Biochemist: This site on a HEAT repeat domain-containing protein from Thermomonosporaceae mixes charged side chains with exposed aromatic rings, mostly along helices. How does a nanobody cover the greasy parts without stranding the charges away from water?

The target sequence is: MPEPRFARALERMRSQDPAEREKGFDFLREHADSYVDDLITAFTQEPDPDFRCLLLELIAEARDPRALPVLTRHLDTPDPDDPLQFWAVRGLEMLDTPEAHRALTQARAQGLIL

The starting nanobody is: QVQLVESGGGLVQAGGSLRLSCAASGRTAAIGGYGWYRQAPGKQRELVAAINRLDVINYGDFVKGRFTISRGNAKNTVYLQMNSLSVEDTAVYYCAAAEGSGRVGSLGDPDAYDYWGQGTQVTVSS

In silico complex, binder last:
Amino acid sequence: MPEPRFARALERMRSQDPAEREKGFDFLREHADSYVDDLITAFTQEPDPDFRCLLLELIAEARDPRALPVLTRHLDTPDPDDPLQFWAVRGLEMLDTPEAHRALTQARAQGLIL
Amino acid sequence: QVQLVESGGGLVQAGGSLRLSCAASGRTAAIGGYGWYRQAPGKQRELVAAINRLDVINYGDFVKGRFTISRGNAKNTVYLQMNSLSVEDTAVYYCAAAEGSGRVGSLGDPDAYDYWGQGTQVTVSS
């Protein structure tokens, strides 16, 4: 069961009121490093493509090495305009670890990203 | 690369309405926000309306409820519905787009936008 403050913020991100959606997003952006495992779990279970994109952005903003597998997984996509690939690359760049750099270098060598 | 093409401009009588459209093409999946700006002769470019992918909207102060920004279902088209037009609304109207959602709080800042259209003329006659 996800942490209650995390669950509440996610619920706000689904609100019909744009101001509520922004409050939920901004809370998780500011505290992303506290909810890394919850964010990854939510992303893995999320079926909606647009909501998946918001979650992966938050995962990237967390700048936590636990995100390396999920970010690396989304470097390989059949759609070069996939917004998940954009956040995967951006998240690996922000991590700035040797492992993240190797993942980016390998993906470039394979022609998966520029 | 993203290209933006505005349409819907033209000549309209004061009190009338126009609907501007902006079609984005190219690598549009990474766009996190759109804006409409305008520039009248001798004036600086100013924000008309901006919308991000969370549908948070920011209007310029002069809009005062007369204009509405919206996105199309495909999310690569943006509209500006302009009602109750006056001569002061005469300007070239520009569509702009920003990559990523990290610029959400800066959508009123023209420097936050990565791509700009060529503009469409709106002329309001008395």
């Amino acid at each position: 069961m996800p942490e209650p403050r995390f669950a509440r913020a996610l619920e706000r991100m689904r609100s019909q009121d744009p101001a509520e959606r922004e409050k939920g997003f901004d809370f998780l952006r500011e505290h992303a490093d506290s909810y890394v495992d919850d964010l990854i779990t939510a992303f893995t279970q999320e079926p909606d493509p647009d909501f998946r994109c918001l979650l992966l952005e938050l995962i990237a903003e967390a700048r936590d090495p636990r995100a390396l597998p999920v970010l690396t997984r989304h470097l390989d996509t059949p759609d070069p305009d996939d917004p998940l690939q954009f956040w995967a690359v951006r998240g690996l760049e922000m991590l700035d670890t040797p492992e993240a750099h190797r993942a980016l270098t390998q993906a470039r060598a394979q022609g998966l990203i520029l | 690369q993203v290209q933006l093409v505005e349409s819907g401009g033209g000549l309209v009588q004061a009190g009338g309405s126009l609907r501007l459209s902006c079609a984005a093409s190219g690598r549009t999946a990474a766009i996190g926000g759109y804006g409409w700006y305008r520039q009248a002769p001798g004036k600086q470019r100013e924000l008309v309306a901006a919308i991000n992918r969370l549908d948070v909207i920011n209007y310029g102060d002069f809009v005062k409820g007369r204009f509405t920004i919206s996105r199309g279902n495909a999310k690569n088209t943006v509209y500006l519905q302009m009602n109750s037009l006056s001569v002061e609304d005469t300007a070239v109207y520009y569509c702009a787009a920003a990559e990523g959602s990290g610029r959400v709080g800066s959508l009123g800042d023209p420097d936050a936008y990565d791509y700009w259209g060529q503009g469409t003329q709106v002329t309001v006659s008395s």

Structural biologist: We can compare candidates, each made from the best design so far, its parent. All structures and outcomes here are computed, with no experiment behind them. Numbering runs sequentially along each chain and follows no antibody scheme.

At the start, the binder's CDR1 rests Ala29 against target Asp81 and Pro83, and Ala30 against target Phe86. In CDR2, binder Leu54 lies against target Glu22, Phe25 and Leu54, with a backbone hydrogen bond to target Arg21. Binder Asp55 forms a salt bridge with that arginine, and binder Val56 meets target Pro18 and Glu22. In CDR3, Ser101 hydrogen-bonds to target Glu57.

Biochemist: How does S101A fare against that parent?

Structural biologist: About equally, by prediction, so the parent stays. Binder Ala101 lacks the hydroxyl but has a backbone hydrogen bond to target Glu57 and leans on target Phe25. The hydroxyl seems dispensable.

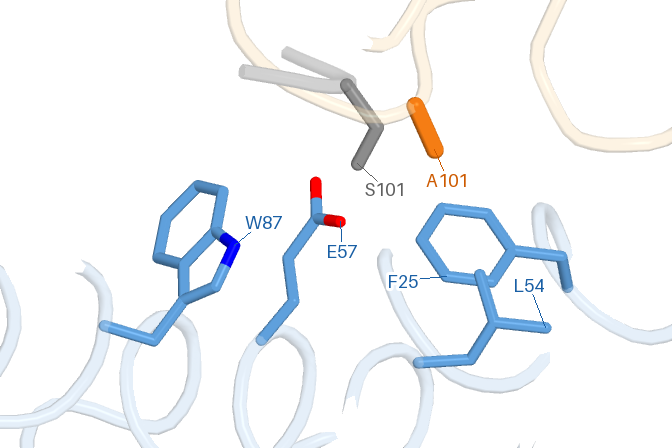
S101A is shown with the old side chain gray, the new one orange, and target Phe25, Leu54, Glu57 and Trp87 blue. These views use one predicted model apiece and draw its polar contacts as dashes; the text follows the consensus of the predictions, so the two can differ.

Biochemist: What verdict would you give A29L/G100W?

Structural biologist: Neutral; predicted binding is flat, and neither swap is kept. Binder Gly100 only grazes target Trp87, whereas tryptophan spreads over target Trp87, Arg90 and Met94. Binder Leu29 keeps target Pro83 but loses Asp81. The effects may cancel, or both may be small.

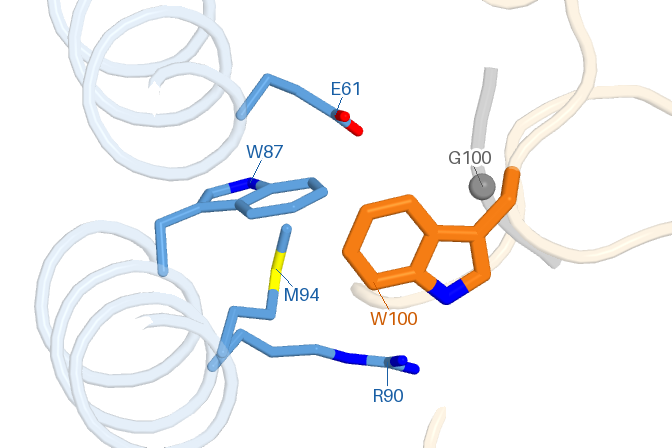
G100W is shown near target Trp87, Arg90 and Met94, with the old binder laid onto the new pose.

Biochemist: What would you expect A29F/R53Y to do to binding?

Structural biologist: Probably weaken it. Rings replace binder Ala29, beside target Asp81 and Pro83, and Arg53 in CDR2, which skims target Cys53 and Leu54. Crowding is conceivable, but the candidate has no reliable placement from which to read new contacts.

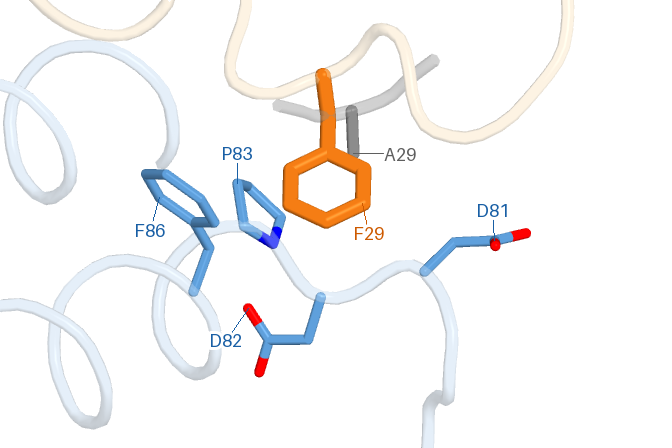
A29F is shown beside target Asp81, Asp82, Pro83 and Phe86.

Biochemist: Should I worry about A29S/A30G/R53F/S101P?

Structural biologist: Yes, binding is predicted to worsen. All three binder loops change, and the resulting pose is uncertain. Proline restricts the backbone and removes its amide hydrogen where binder Ser101 meets target Glu57, which could matter, but no swap can be singled out.

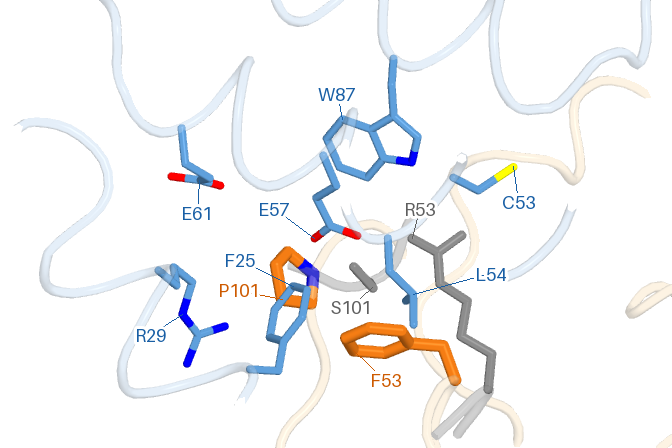
S101P and R53F are shown with target Phe25, Cys53, Leu54 and Glu57.

Biochemist: How does G26L/A29W/A30S/V56L compare with the parent?

Structural biologist: It fares far worse in the prediction and finds no convincing pose. Every swap adds bulk, in CDR1 facing target Asp81, Pro83 and Phe86, and in CDR2 facing target Pro18 and Glu22. Together they may keep the loops from seating.

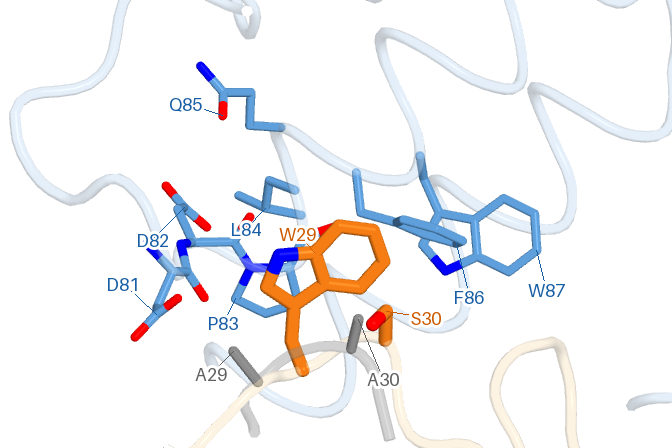
A29W and A30S are shown near target Asp81, Pro83 and Phe86, with the candidate laid onto the parent's pose.

Biochemist: Your verdict on L54V?

Structural biologist: Strongly unfavourable; predicted binding drops sharply. Binder Leu54 spans target Glu22, Phe25 and Leu54, and with valine the complex is no longer well defined. Valine is also hydrophobic, but shorter and branched nearer the backbone, so this lone swap suggests that reach and shape matter here.

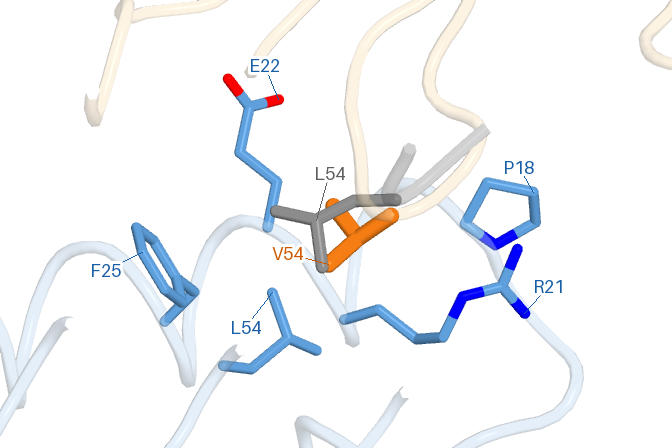
L54V is shown among target Arg21, Glu22, Phe25 and Leu54.

Biochemist: What should R27T/S101R do, if anything?

Structural biologist: Probably weaken binding. Arg27 in CDR1 only brushes target Pro80 and Asp81, while binder Ser101 bonds to target Glu57. Arginine might seem a natural partner for that glutamate, but no dependable pose supports the pairing. Its length may be hard to accommodate.

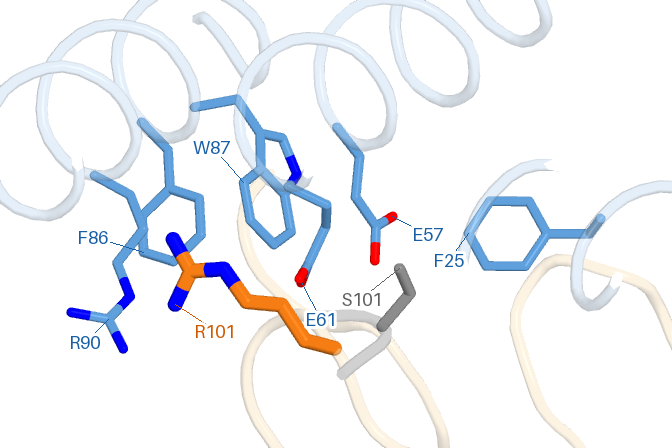
S101R is shown near target Phe25, Glu57 and Trp87, with the candidate laid onto the parent's pose.

Biochemist: Is R53I/G100K cause for concern?

Structural biologist: Yes, binding is expected to fall. The binder loses a positive charge near target Cys53 and Leu54 and gains one near target Trp87. The old contacts are faint and the new ones unresolved, so they don't explain the loss.

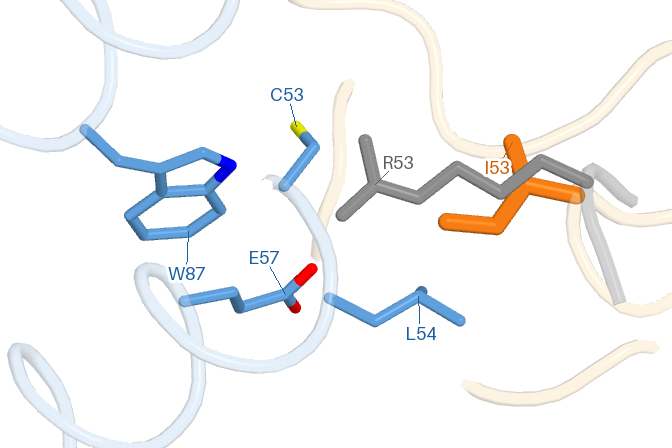
R53I is shown with target Cys53, Leu54, Glu57 and Trp87.

Biochemist: How does R27Y fare?

Structural biologist: About equally in the prediction, so the parent stands. Binder Tyr27 grazes target Asp81, much as arginine grazes Pro80 and Asp81. That fits a rim position whose charge contributes little.

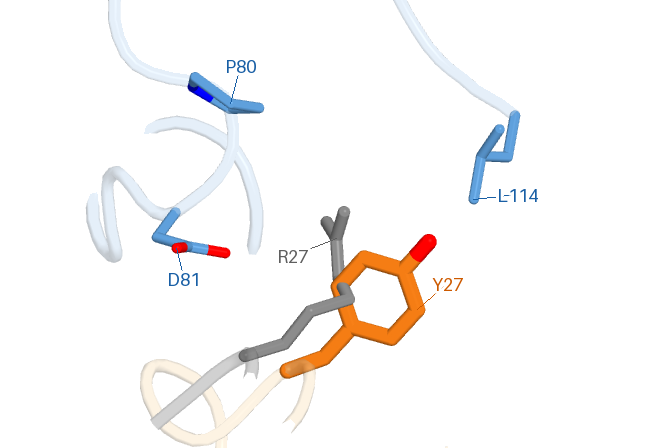
R27Y is shown near target Pro80, Asp81 and Leu114.

Biochemist: How would you judge A29H/L54Y?

Structural biologist: Unfavourable; computed binding goes down, with no trustworthy pose. Histidine enlarges the binder next to target Pro83, and tyrosine brings a ring and a hydroxyl to where leucine meets target Phe25 and Leu54. Burying that hydroxyl could be costly, though either swap could be responsible.

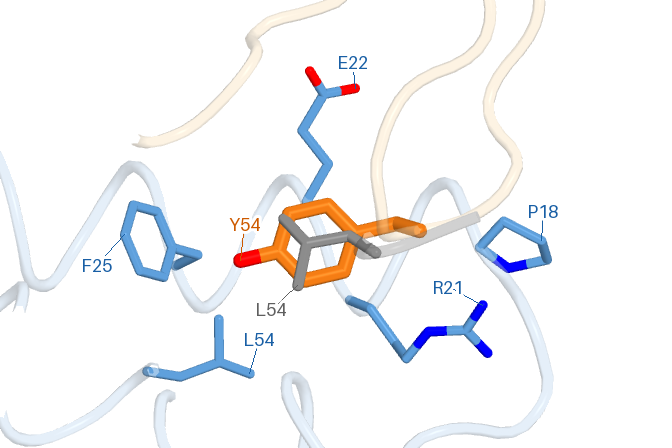
L54Y is shown among target Arg21, Glu22, Phe25 and Leu54.

Biochemist: What do you expect from A30G alone?

Structural biologist: Stronger predicted binding, and this candidate becomes the parent. Binder Ala30 presses on target Phe86, while glycine only skims Phe86 and Trp87. Less contact doesn't itself explain a gain; perhaps losing the methyl lets the loops settle differently. In this model, CDR3 has salt bridges from Glu99 to target Arg90 and from Arg103 to target Asp26.

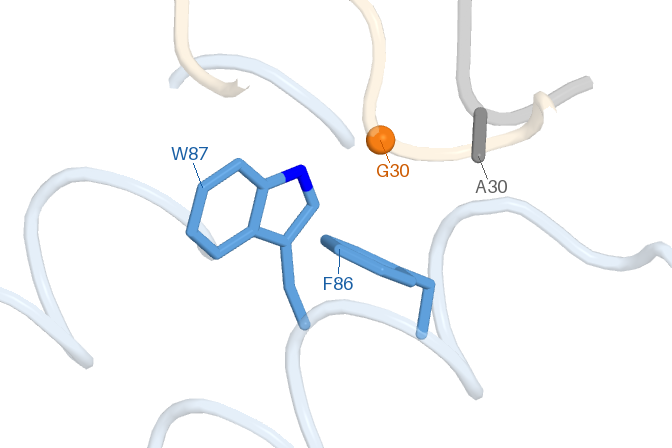
A30G is shown beside target Phe86 and Trp87.

Biochemist: Might R27I/E99S/S101G/V104A wreck binding?

Structural biologist: No, predicted binding holds about level, and the parent stays. Binder Ser99 loses the salt bridge to target Arg90, binder Gly101 and Ala104 lose hydrogen bonds to target Glu57 and Glu22 respectively, and binder Ile27 remains peripheral. Binder Leu54 also stops packing against target Arg21. The contacts don't explain why so much loss is tolerated.

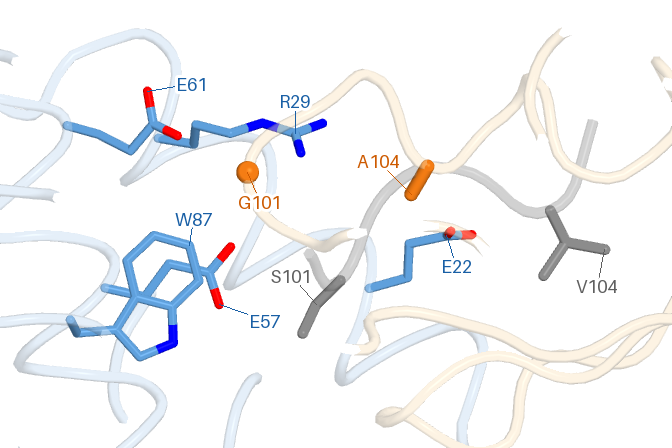
S101G and V104A are shown near target Glu22, Arg29 and Glu57, with the old binder laid onto the new pose.

Biochemist: How does N52S/D55S compare?

Structural biologist: It is predicted to fare worse. In CDR2, Asn52 hydrogen-bonds to target Glu22, whereas serine makes no lasting contact and may be too short. Binder Asp55, only loosely near target Pro18 and Arg21 in this parent, becomes a serine resting on Pro18. The lost bond is the likelier cause, though it isn't isolated.

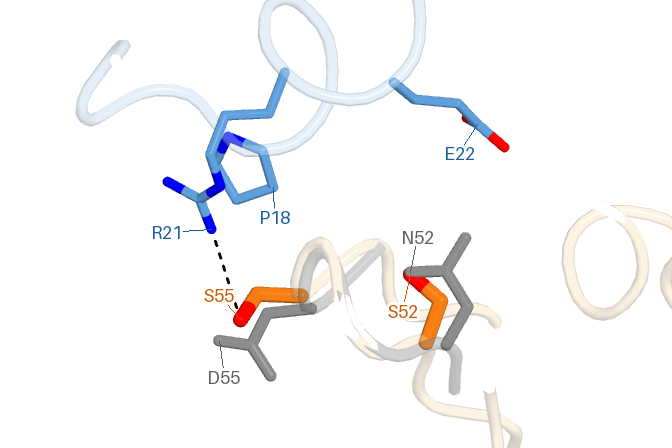
D55S and N52S are shown with target Pro18, Arg21 and Glu22.

Biochemist: What is the verdict on A29E/R103T?

Structural biologist: Very unfavourable; modelled binding falls steeply, and no clear pose emerges. Binder Glu29 would put an acid near target Asp81 and Asp82, while binder Thr103 cannot keep arginine's salt bridge to target Asp26. Both make the binder more negative opposite acidic patches, a plausible penalty.

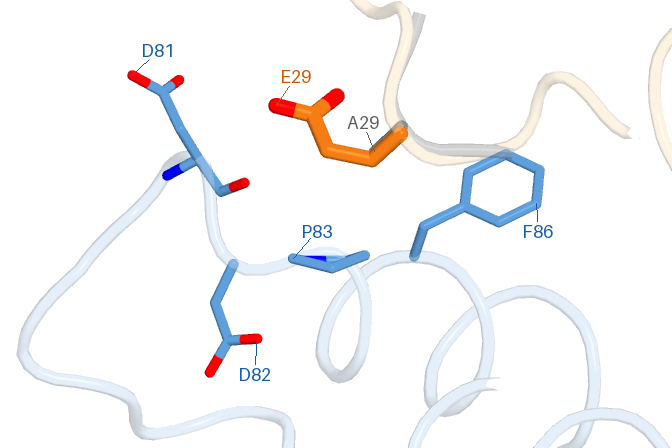
A29E is shown beside target Asp81, Asp82, Pro83 and Phe86.

Biochemist: What would V56R/R103Y do to binding strength?

Structural biologist: Probably reduce it. Binder Arg56 gains a salt bridge to target Glu22 and trades valine's contact with target Pro18 for Ala19. Binder Tyr103 still touches Glu22 but loses target Asp26 altogether. The new ion pair apparently fails to repay what is given up.

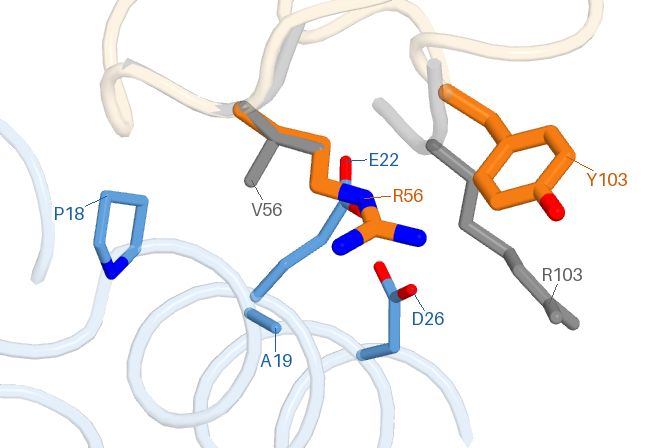
V56R and R103Y are shown with target Pro18, Ala19, Glu22 and Asp26.

Biochemist: Should A29Y worry me?

Structural biologist: Yes, binding is predicted to weaken. Binder Ala29 rests on target Pro83, and tyrosine extends to Asp81, Asp82 and Phe86 as well. Elsewhere, however, binder Leu54 loses its packing against target Arg21, binder Glu99 its bridge to target Arg90, and binder Ser101 its contact with target Phe25. The ring seems to gain local contact by displacing the other loops.

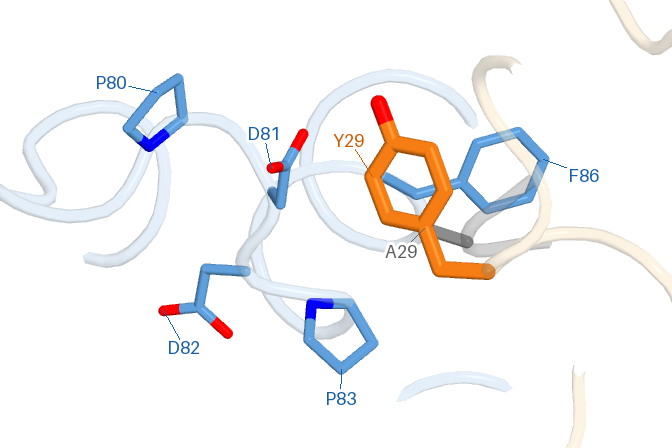
A29Y is shown against target Asp81, Asp82, Pro83 and Phe86.

Biochemist: How does R53Y/L54E/D55I/G100Y fare?

Structural biologist: Far worse, by prediction, without a credible pose. Binder Glu54 would put a carboxylate where leucine lies against target Phe25, Leu54 and the acidic Glu22. That is a likely mismatch, but the neighbouring CDR2 swaps and the new ring near target Glu57 and Trp87 may contribute.

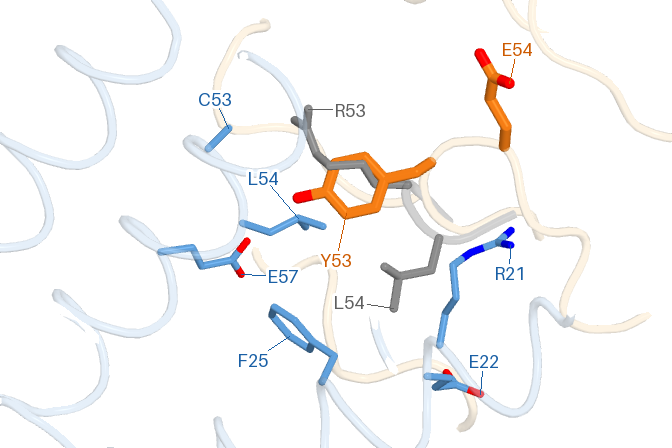
R53Y and L54E are shown near target Glu22, Phe25 and Leu54, with the candidate laid onto the parent's pose.

Biochemist: What verdict does D55G/S101A get?

Structural biologist: Favourable; predicted binding goes up, and both swaps join A30G in the parent. Binder Ala101 gives up serine's side-chain bond to target Glu57 but keeps the backbone bond and the contact with target Phe25. Binder Gly55, like aspartate, just brushes target Pro18 and Arg21. No new contact explains the gain. Glycine may ease the CDR2 turn, since S101A alone is neutral, though that comparison uses a different parent.

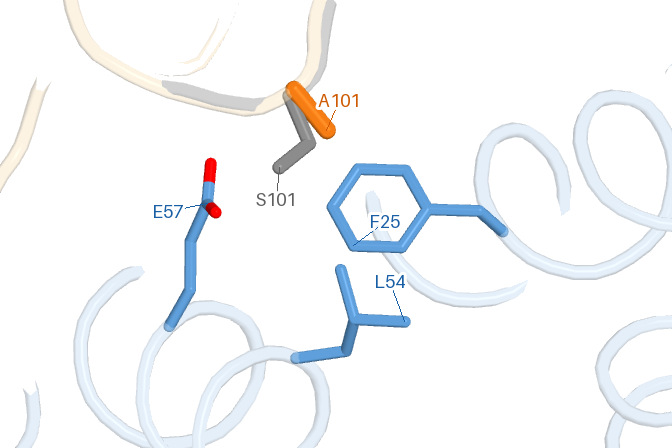
S101A is shown with target Phe25, Leu54 and Glu57.

Biochemist: What would you expect of R53K/L54F/E99Y/G102H?

Structural biologist: Probably stronger binding, and all the swaps are carried forward. Binder Phe54 retains leucine's contacts and adds packing against target Arg21. Binder Tyr99 gives up the salt bridge but lies against target Phe86 and Arg90; aromatic rings suit both greasy neighbours and arginine's flat face. Binder Lys53 keeps target Leu54 while releasing Cys53, binder His102 skims target Glu22 and Arg29, and binder Ala101 gains a backbone hydrogen bond to that Arg29. The credit belongs to the set.

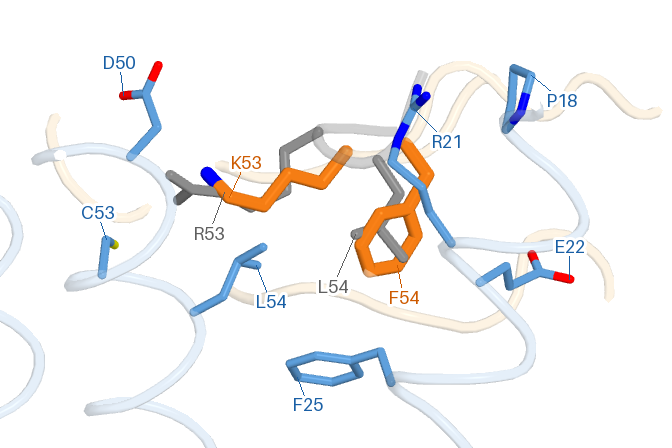
L54F and R53K are shown among target Arg21, Glu22, Phe25, Cys53 and Leu54.

Biochemist: Which candidate ranks highest overall?

Structural biologist: That one, carrying A30G/R53K/L54F/D55G/E99Y/S101A/G102H. It is predicted to bind far better than the start, with a confidently modelled interface.

Its sequence is: QVQLVESGGGLVQAGGSLRLSCAASGRTAGIGGYGWYRQAPGKQRELVAAINKFGVINYGDFVKGRFTISRGNAKNTVYLQMNSLSVEDTAVYYCAAAYGAHRVGSLGDPDAYDYWGQGTQVTVSS

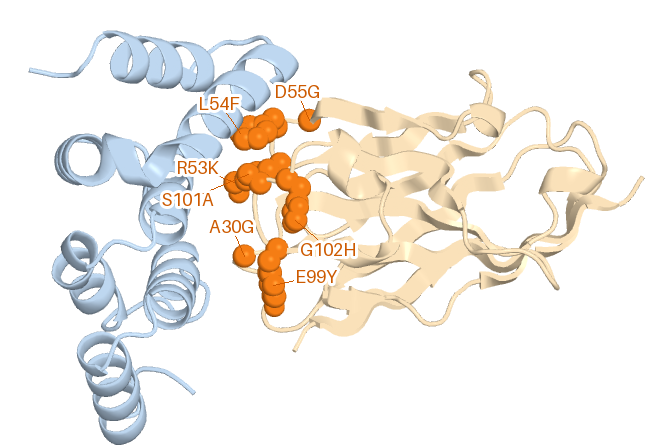
The final complex is shown with the target pale blue, the binder pale orange, and side chains that differ from the start as orange spheres.

Biochemist: So what does this target want from a binder?

Structural biologist: The predictions favour a hydrophobic side chain with reach at binder position 54, leucine or phenylalanine, against target Phe25 and Leu54, with a backbone bond to target Arg21. Binder Lys53 and Val56 pack alongside. The nearby acids get polar partners: binder Asn52 and Val104 hydrogen-bond to target Glu22, and binder Arg103 pairs with target Asp26. Binder Tyr99 covers target Phe86 and Arg90, although support for these surrounding positions comes from combined swaps.

Elsewhere they favour small binder residues: Ala29 by target Pro83, glycine at 30 and 55, and Ala101 by target Phe25 and Glu57. They argue against valine at binder position 54 and tyrosine at 29, and less directly against acids at either position, proline or arginine at 101, and giving up Asn52 or Arg103. Added bulk seems worthwhile only where all three loops can stay seated.